# Designing a minibinder against TsaE

The binder covers a largely hydrophobic surface of the bacterial tRNA threonylcarbamoyladenosine biosynthesis protein TsaE. Phenylalanines and glutamates project from helices there, beside a proline-rich loop.

Target sequence: MSEEIITHSAEETIQWGREFAKRLKAPFLVLLTGDLGTGKTTLTKGLVSGLGAANENDVTSPTFTLVHVYGQQARVYHADLYRIESFHDFETLGLEDMFAGPAVAIVEWSEKFPLPSPWPMVRVRLEHLGGDSRRISVSDSV

Starting binder, 64 residues: QMPNEFVFDMNDPDYLSNAIKQYMYILPYYAAEEGSHAEAFKKYKIISFEEGNKLYLRIEERPQ

A model of the two together, with the target as the first chain:
Amino acid sequence: MSEEIITHSAEETIQWGREFAKRLKAPFLVLLTGDLGTGKTTLTKGLVSGLGAANENDVTSPTFTLVHVYGQQARVYHADLYRIESFHDFETLGLEDMFAGPAVAIVEWSEKFPLPSPWPMVRVRLEHLGGDSRRISVSDSV
Amino acid sequence: QMPNEFVFDMNDPDYLSNAIKQYMYILPYYAAEEGSHAEAFKKYKIISFEEGNKLYLRIEERPQ
């Protein structure tokens, strides 16, 4: 599946994320790409809240902490690969625990490493279009 | 047949990407054998360690 939309504000990006989240049935892997400031964390606020795992205001970037986990029964992992420089750093993400149960993983900077996975997955790319406008491109969905 | 150990030369600039890729294939292989990821992790563990300039990924069976 391949699709593209343009949003004109952070609120539109969040709302698109909430709607898109209805398509994410655990287990599911969302691979986010895009330059700094394109709205990856903003989109993730929509995804996490749309999955019912947390309020959008509680979602923050995991760039320095590597991973944030939301939810109780069905967990949502929000990970950022930017600062991973060793296999030990990668193990800190806790992917074994994630794969052991029904979870949705939202991975920022996913292009840093190849992440082949038997889980259903989608790649979501964000791009600046100037001002508050962003292009959201979805591909490689199963 | 899946090997129970994989070795990566850390002087290779691609070593980390290759190790992560291999790790991601180990999980579904054992999940298919055991019926789920949860059942696989009850039986097996994936150990990583470094010796010299090598990174090792080793699959070991947990004690019964």
């Amino acid at each position: 599946m391949s699709e593209e939309i343009i949003t004109h504000s952070a609120e539109e990006t969040i709302q698109w994320g909430r709607e898109f989240a209805k398509r994410l049935k655990a287990p599911f892997l969302v691979l986010l790409t895009g330059d700094l400031g394109t709205g990856k964390t903003t989109l993730t606020k929509g995804l996490v809240s749309g999955l019912g795992a947390a309020n959008e205001n509680d979602v923050t970037s995991p760039t320095f902490t590597l991973v944030h986990v939301y939810g109780q029964q069905a967990r949502v992992y929000h990970a950022d690969l930017y600062r991973i420089e060793s296999f030990h750093d990668f193990e800190t993400l806790g992917l074994e625990d994630m794969f052991a149960g029904p979870a949705v993983a939202i991975v920022e900077w996913s292009e840093k490493f190849p992440l082949p996975s038997p889980w259903p997955m989608v790649r979501v790319r964000l791009e600046h279009l100037g001002g508050d406008s962003r292009r959201i491109s979805v591909s490689d969905s199963v | 047949q899946m090997p129970n150990e994989f070795v990566f030369d850390m002087n290779d600039p691609d070593y980390l990407s290759n190790a992560i890729k291999q790790y991601m294939y180990i999980l579904p292989y054992y999940a298919a054998e055991e019926g789920s990821h949860a059942e696989a992790f009850k039986k097996y563990k994936i150990i990583s360690f470094e010796e010299g300039n090598k990174l090792y990924l080793r699959i070991e069976e947990r004690p019964q």

The binder's first helix lies across this surface, assisted by a second helix and two strands. All structures and effects described here come from computation, not experiment. Each round mutates the working design, the best so far, and is compared with it.

## Round 1: Ile20Leu

With Ile20Leu, the binder is predicted to hold the target less firmly. Ile20, in the first helix, rests against the target's Phe87, Phe90 and Phe113, while the leucine variant has no reliable pose. Both residues are hydrophobic, so side-chain shape probably matters here.

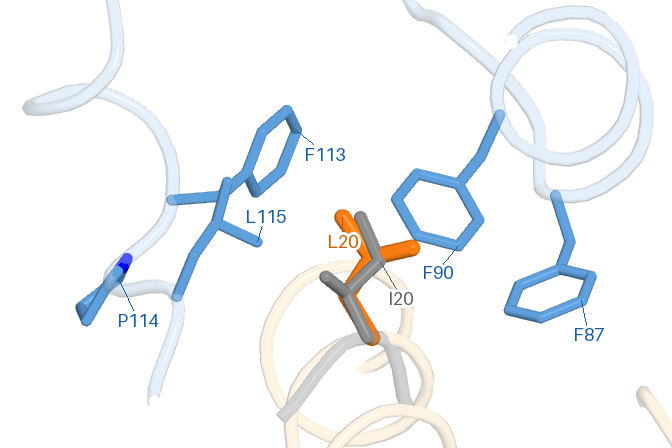
Ile20Leu near target Phe87, Phe90 and Phe113, with the old side chain gray, the new one orange and target residues blue. Throughout, dashed lines are the polar contacts of just the one model drawn; a bond that most other predictions lack is treated as absent in the text.

## Round 2: Pro28Ile

Pro28Ile gives a better predicted binder. In the first helix, proline touches only the target's Pro118, whereas isoleucine also reaches Pro116 and Ser117. Broader coverage of this loop plausibly explains the gain, and Ile28 is kept.

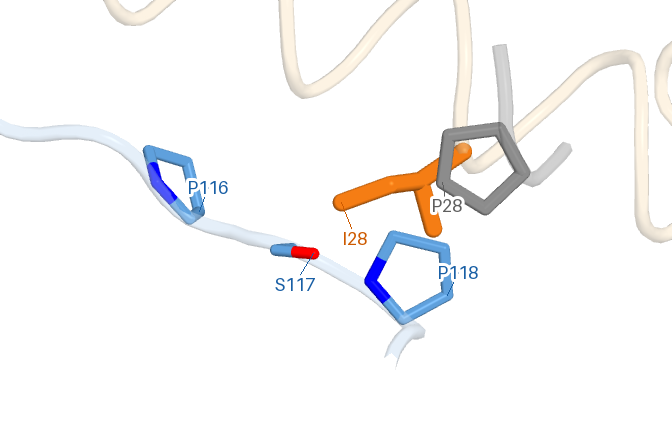
Pro28Ile with target Pro116, Ser117 and Pro118.

## Round 3: Phe41Ala and Ser48Glu

After Phe41Ala and Ser48Glu, the modelled hold is looser than the working design's. In the second helix, Phe41 lies against the target's Glu96, but alanine only grazes Ala100. In the second strand, Ser48's hydrogen bond to the target's Glu91 gives way to neighboring negative charges. Either change could be responsible.

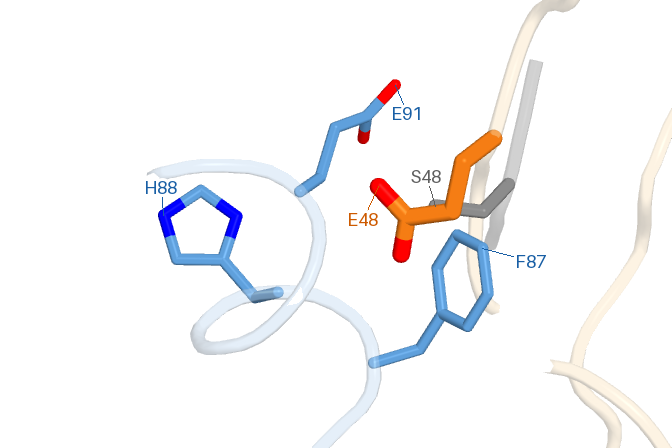
Ser48Glu with target Phe87, His88 and Glu91.

## Round 4: Met24Leu

With Met24Leu, the binder is expected to hold about as firmly. This first-helix position keeps the target's Pro116 and exchanges Phe99 for Phe90 and Leu115. The hydrophobic trade appears even, and Met24 stays.

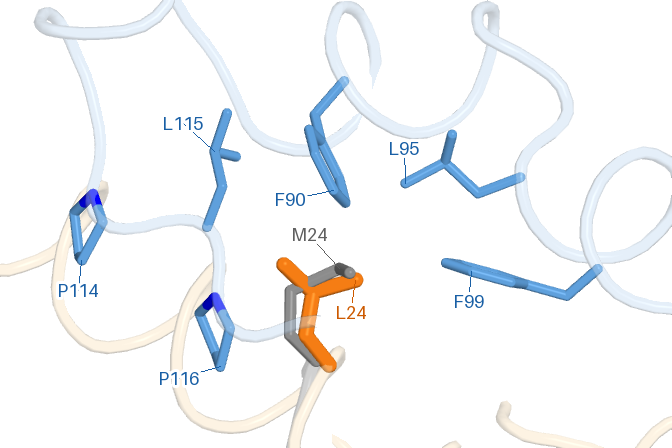
Met24Leu with target Phe90, Phe99, Leu115 and Pro116.

## Round 5: Met24Lys

Met24Lys makes a far worse predicted binder. Methionine contacts the target's Phe99 and Pro116, but with lysine no dependable pose emerges. Since leucine is tolerated, the likely problem is burying a charge among nonpolar residues.

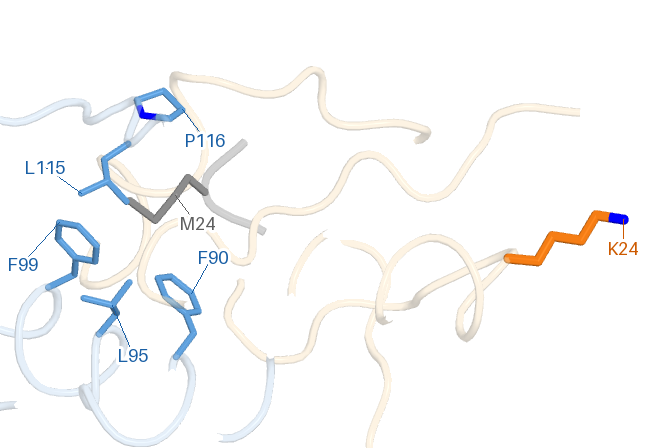
Met24Lys laid onto the earlier design's pose, near target Phe90, Phe99 and Pro116.

## Round 6: Leu57Asn

After Leu57Asn, the predicted hold is much looser. Leu57, in the third strand, presses on the target's Phe87, and the variant cannot be placed with confidence. A polar amide is probably a poor partner for that ring and may also unsettle the binder's fold.

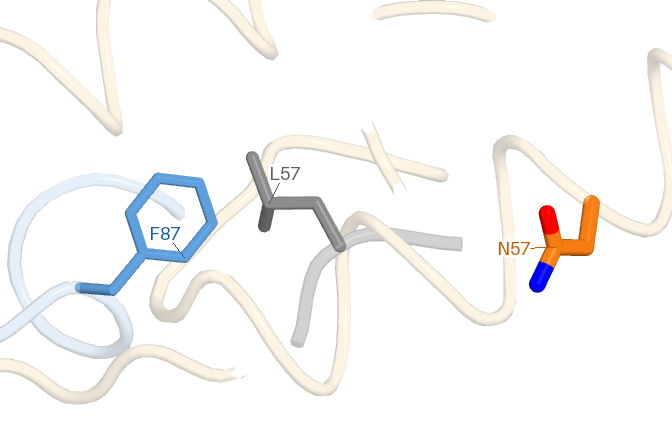
Leu57Asn laid onto the earlier design's pose, beside target Phe87.

## Round 7: Tyr25Glu and Ile59Val

With Tyr25Glu and Ile59Val, the modelled binder holds more firmly. Tyr25, in the first helix, leans on the target's Pro116, which glutamate merely brushes. Position 59, in the third strand, has no stable target contact with either residue. The contacts do not explain the gain, and both mutations carry forward.

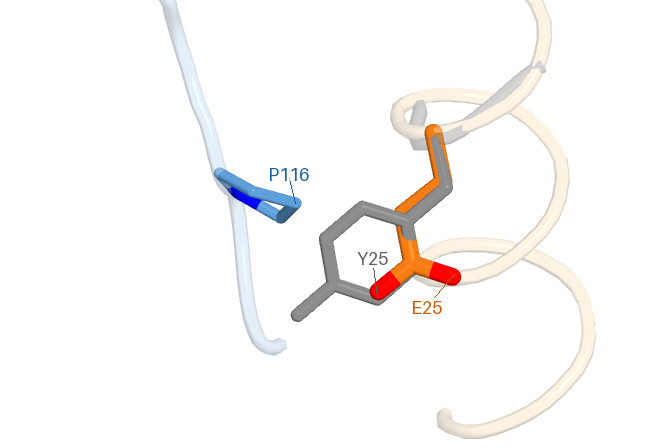
Tyr25Glu beside target Pro116.

## Round 8: Tyr23Val

Tyr23Val yields a worse predicted binder. From the first helix, tyrosine spans the target's Phe87, Phe90 and Leu95. Valine misses Leu95, and the binder's Ile20 also loses Phe87, suggesting that the large ring supports the packing around it.

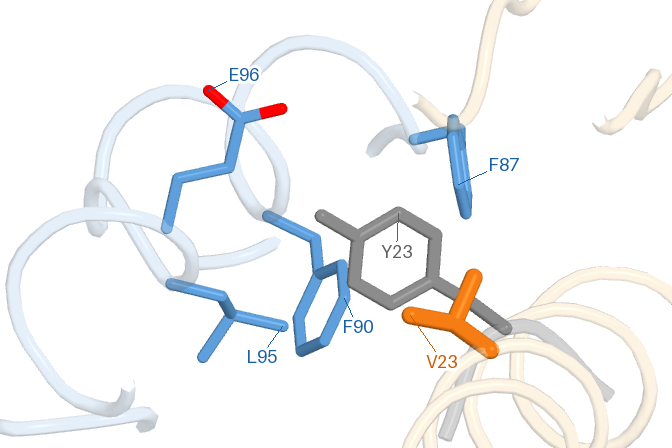
Tyr23Val with target Phe87, Phe90 and Leu95.

## Round 9: Lys21Tyr

After Lys21Tyr, the binder is predicted to hold about as tightly as the working design. Both side chains reach from the first helix to the target's Pro114 and Pro116, and the binder's Glu25 now settles against Pro116. Lysine's charge seems dispensable, but Lys21 remains.

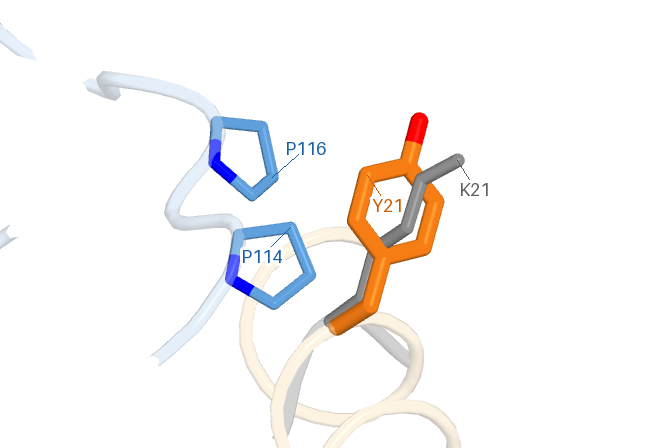
Lys21Tyr with target Pro114 and Pro116.

## Round 10: Tyr15Trp and Phe41His

With Tyr15Trp and Phe41His, the computed grip is essentially unchanged. Position 15, in the first helix, shifts from skimming the target's Glu85 and Ser86 to skimming Phe87. His41 retains phenylalanine's contacts with the target's Glu96 and Ala100 and adds a hydrogen bond to Asp97. However, the binder's Arg62 loses its salt bridge to Glu96, and Tyr23 loses Leu95. Gains and losses may cancel, and neither mutation is kept.

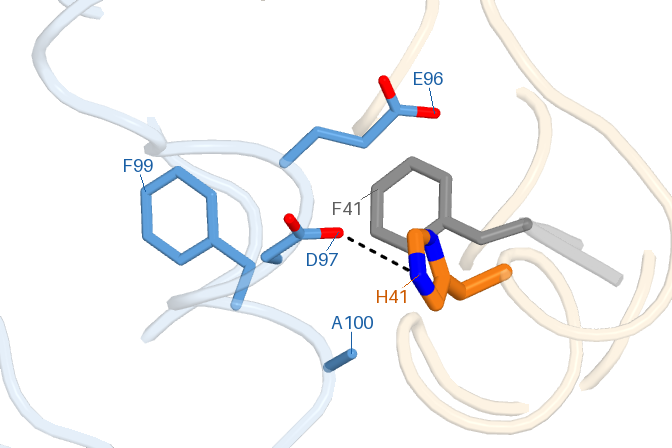
Phe41His with target Glu96, Asp97 and Ala100.

## Round 11: Lys21Val and Leu55Tyr

Lys21Val with Leu55Tyr is a worse binder in the prediction. Val21 still meets the target's Pro114 and Pro116, and third-strand Tyr55 still meets Phe87. Elsewhere, the binder's Ser17 loses Pro114 and Ile28 loses Ser117. The helix may sit less well against the loop, though neither mutation can be singled out.

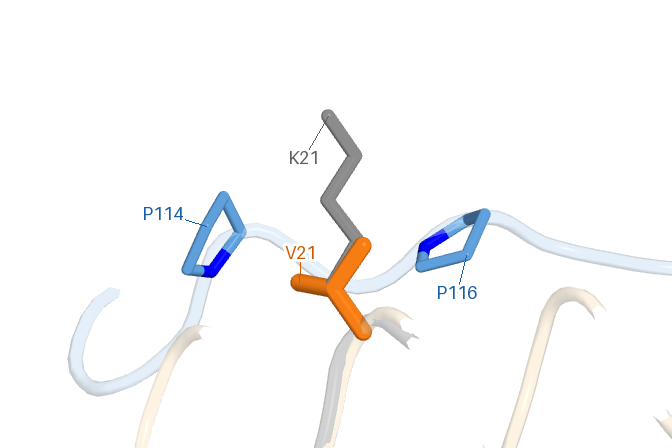
Lys21Val with target Pro114 and Pro116.

## Round 12: Glu25Tyr and Ile28Pro

After Glu25Tyr and Ile28Pro, which restore starting residues, the modelled hold is far looser. Tyr25 regains close contact with the target's Pro116, but Pro28 reaches only Pro118, giving up Pro116 and Ser117. The binder also loses the Lys21 contact with Pro116, the Tyr23 contact with Leu95 and the Arg62 salt bridge. This agrees with round 2, although Tyr25 may share responsibility.

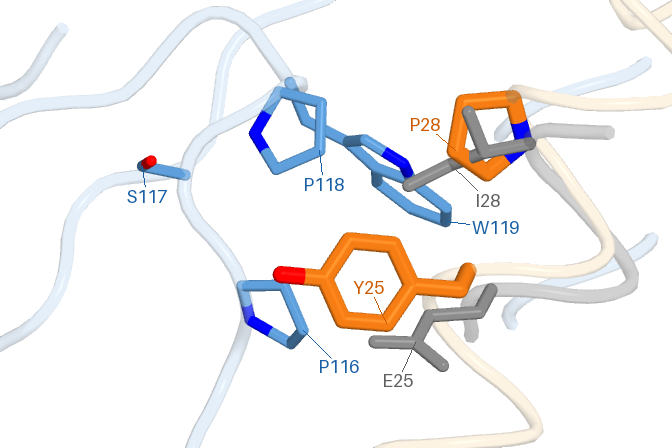
Ile28Pro and Glu25Tyr with target Pro116, Ser117 and Pro118.

## Round 13: His37Pro

With His37Pro, the binder is predicted to hold more firmly. In the second helix, proline keeps histidine's contact with the target's Phe99 and adds Pro118. The binder's Leu27 also reaches Pro118, and Ala38 forms a backbone-to-backbone hydrogen bond with Phe99, though Ser17 loses Pro114. The compact ring may let this helix approach more closely. Pro37 joins the working design.

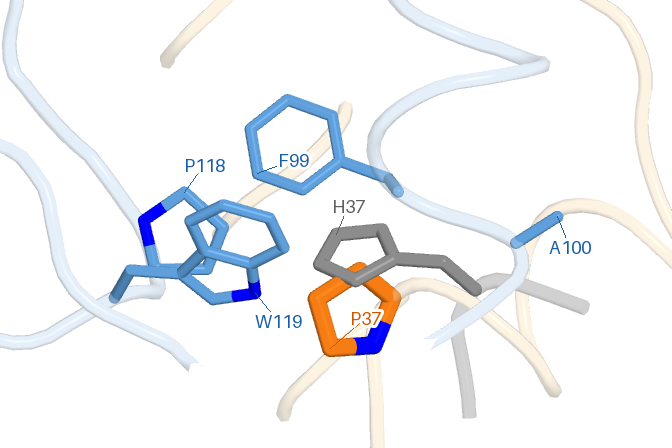
His37Pro with target Phe99, Ala100 and Pro118.

## Round 14: Leu27Phe

Leu27Phe weakens predicted binding. Leucine, in the first helix, touches both Phe99 and Pro118 of the target, while phenylalanine keeps only Phe99. The larger, flat ring apparently fits this space less well.

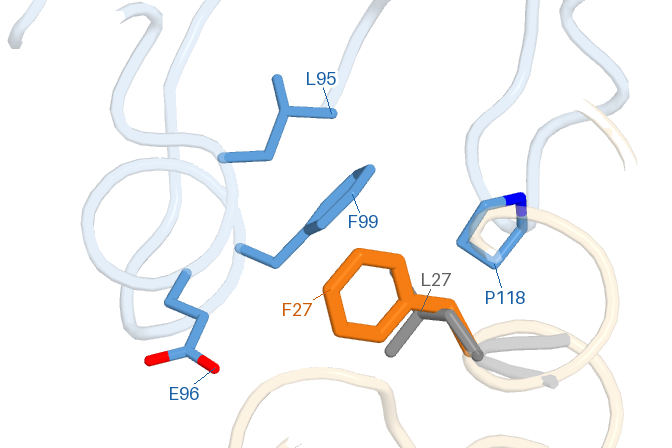
Leu27Phe with target Phe99 and Pro118.

## Round 15: Met24Ile and Leu57Val

After Met24Ile and Leu57Val, the expected hold is looser than the working design's. Ile24 keeps the target's Pro116 and trades Phe99 for Phe90, Leu95 and Leu115, while Val57 stays on Phe87. The binder's Ile46 gains a backbone hydrogen bond to Glu96, but Leu27 and Pro37 lose Pro118, and Ala38 loses its hydrogen bond. The new contacts seem not to repay these losses, whichever mutation causes them.

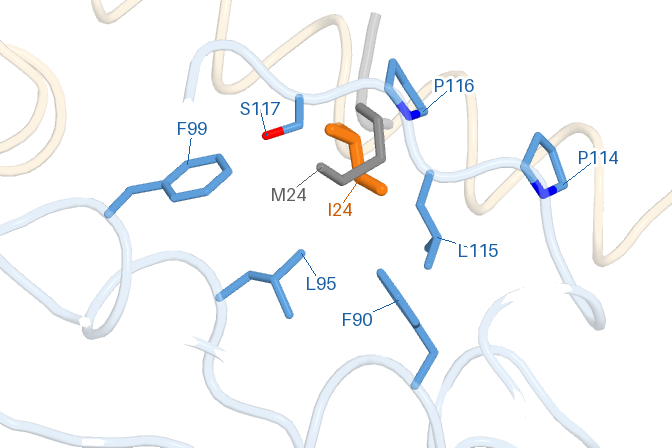
Met24Ile with target Phe90, Leu95, Phe99, Leu115 and Pro116.

## Round 16: Ile28Phe and Ala38Ile

With Ile28Phe and Ala38Ile, the modelled binder holds less firmly. Phe28 keeps the target's Ser117 and Pro118 but swaps Pro116 for Phe99. Ile38 still touches Ala100 but lacks alanine's backbone hydrogen bond to Phe99, and the binder's Leu27 loses both Phe99 and Pro118. Added bulk at either position may crowd this region.

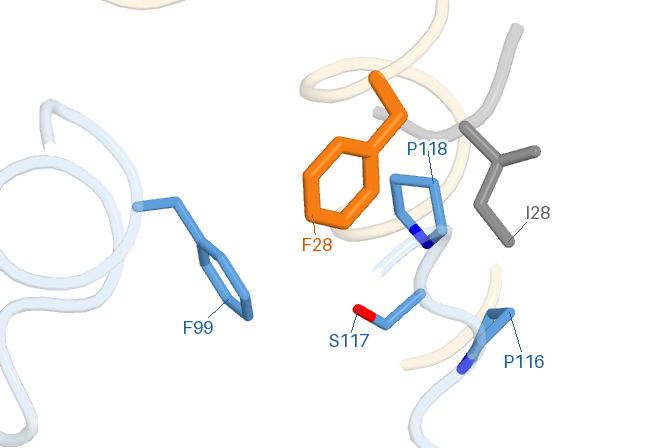
Ile28Phe with target Phe99, Pro116, Ser117 and Pro118.

## The resulting design

The best design is that of round 13, carrying Tyr25Glu, Pro28Ile, His37Pro and Ile59Val. Its interface is confidently modelled, and its predicted binding is far better than the starting binder's.

Final sequence: QMPNEFVFDMNDPDYLSNAIKQYMEILIYYAAEEGSPAEAFKKYKIISFEEGNKLYLRVEERPQ

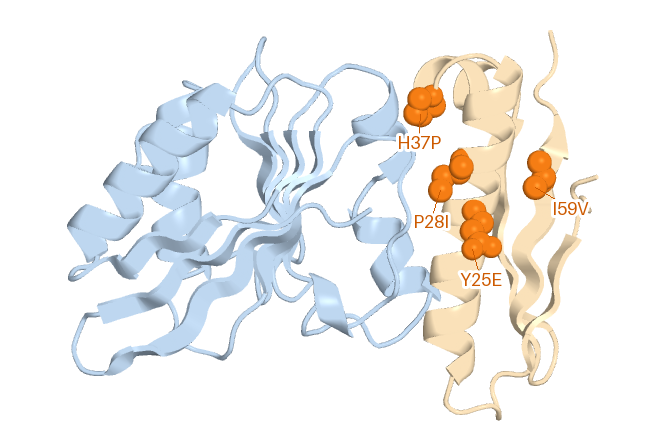
The final complex, with the target pale blue, the binder pale orange and the side chains that differ from the start as orange spheres.

## What TsaE wants from a binder

The predictions favor well-fitted hydrophobic side chains around the target's Phe87 and Phe90: isoleucine at binder position 20, a large ring at 23 and leucine at 57. Binder Leu16, Ala19 and Leu55 also cover Phe87, though none is tested alone.

Toward the target's Phe99 and proline-rich loop, they favor methionine or leucine at binder position 24, leucine at 27, isoleucine at 28 and proline at 37. Position 21 accepts lysine or tyrosine. The favored design also has hydrogen bonds from Ala38 to the target's Phe99 backbone and from Ser48 to Glu91, and a salt bridge from Arg62 to Glu96.

The predictions argue against leucine at 20, valine at 23, lysine at 24, phenylalanine at 27 and asparagine at 57. Paired mutations suggest, less certainly, avoiding a negative charge beside the target's Glu91 and extra bulk at binder positions 28 and 38.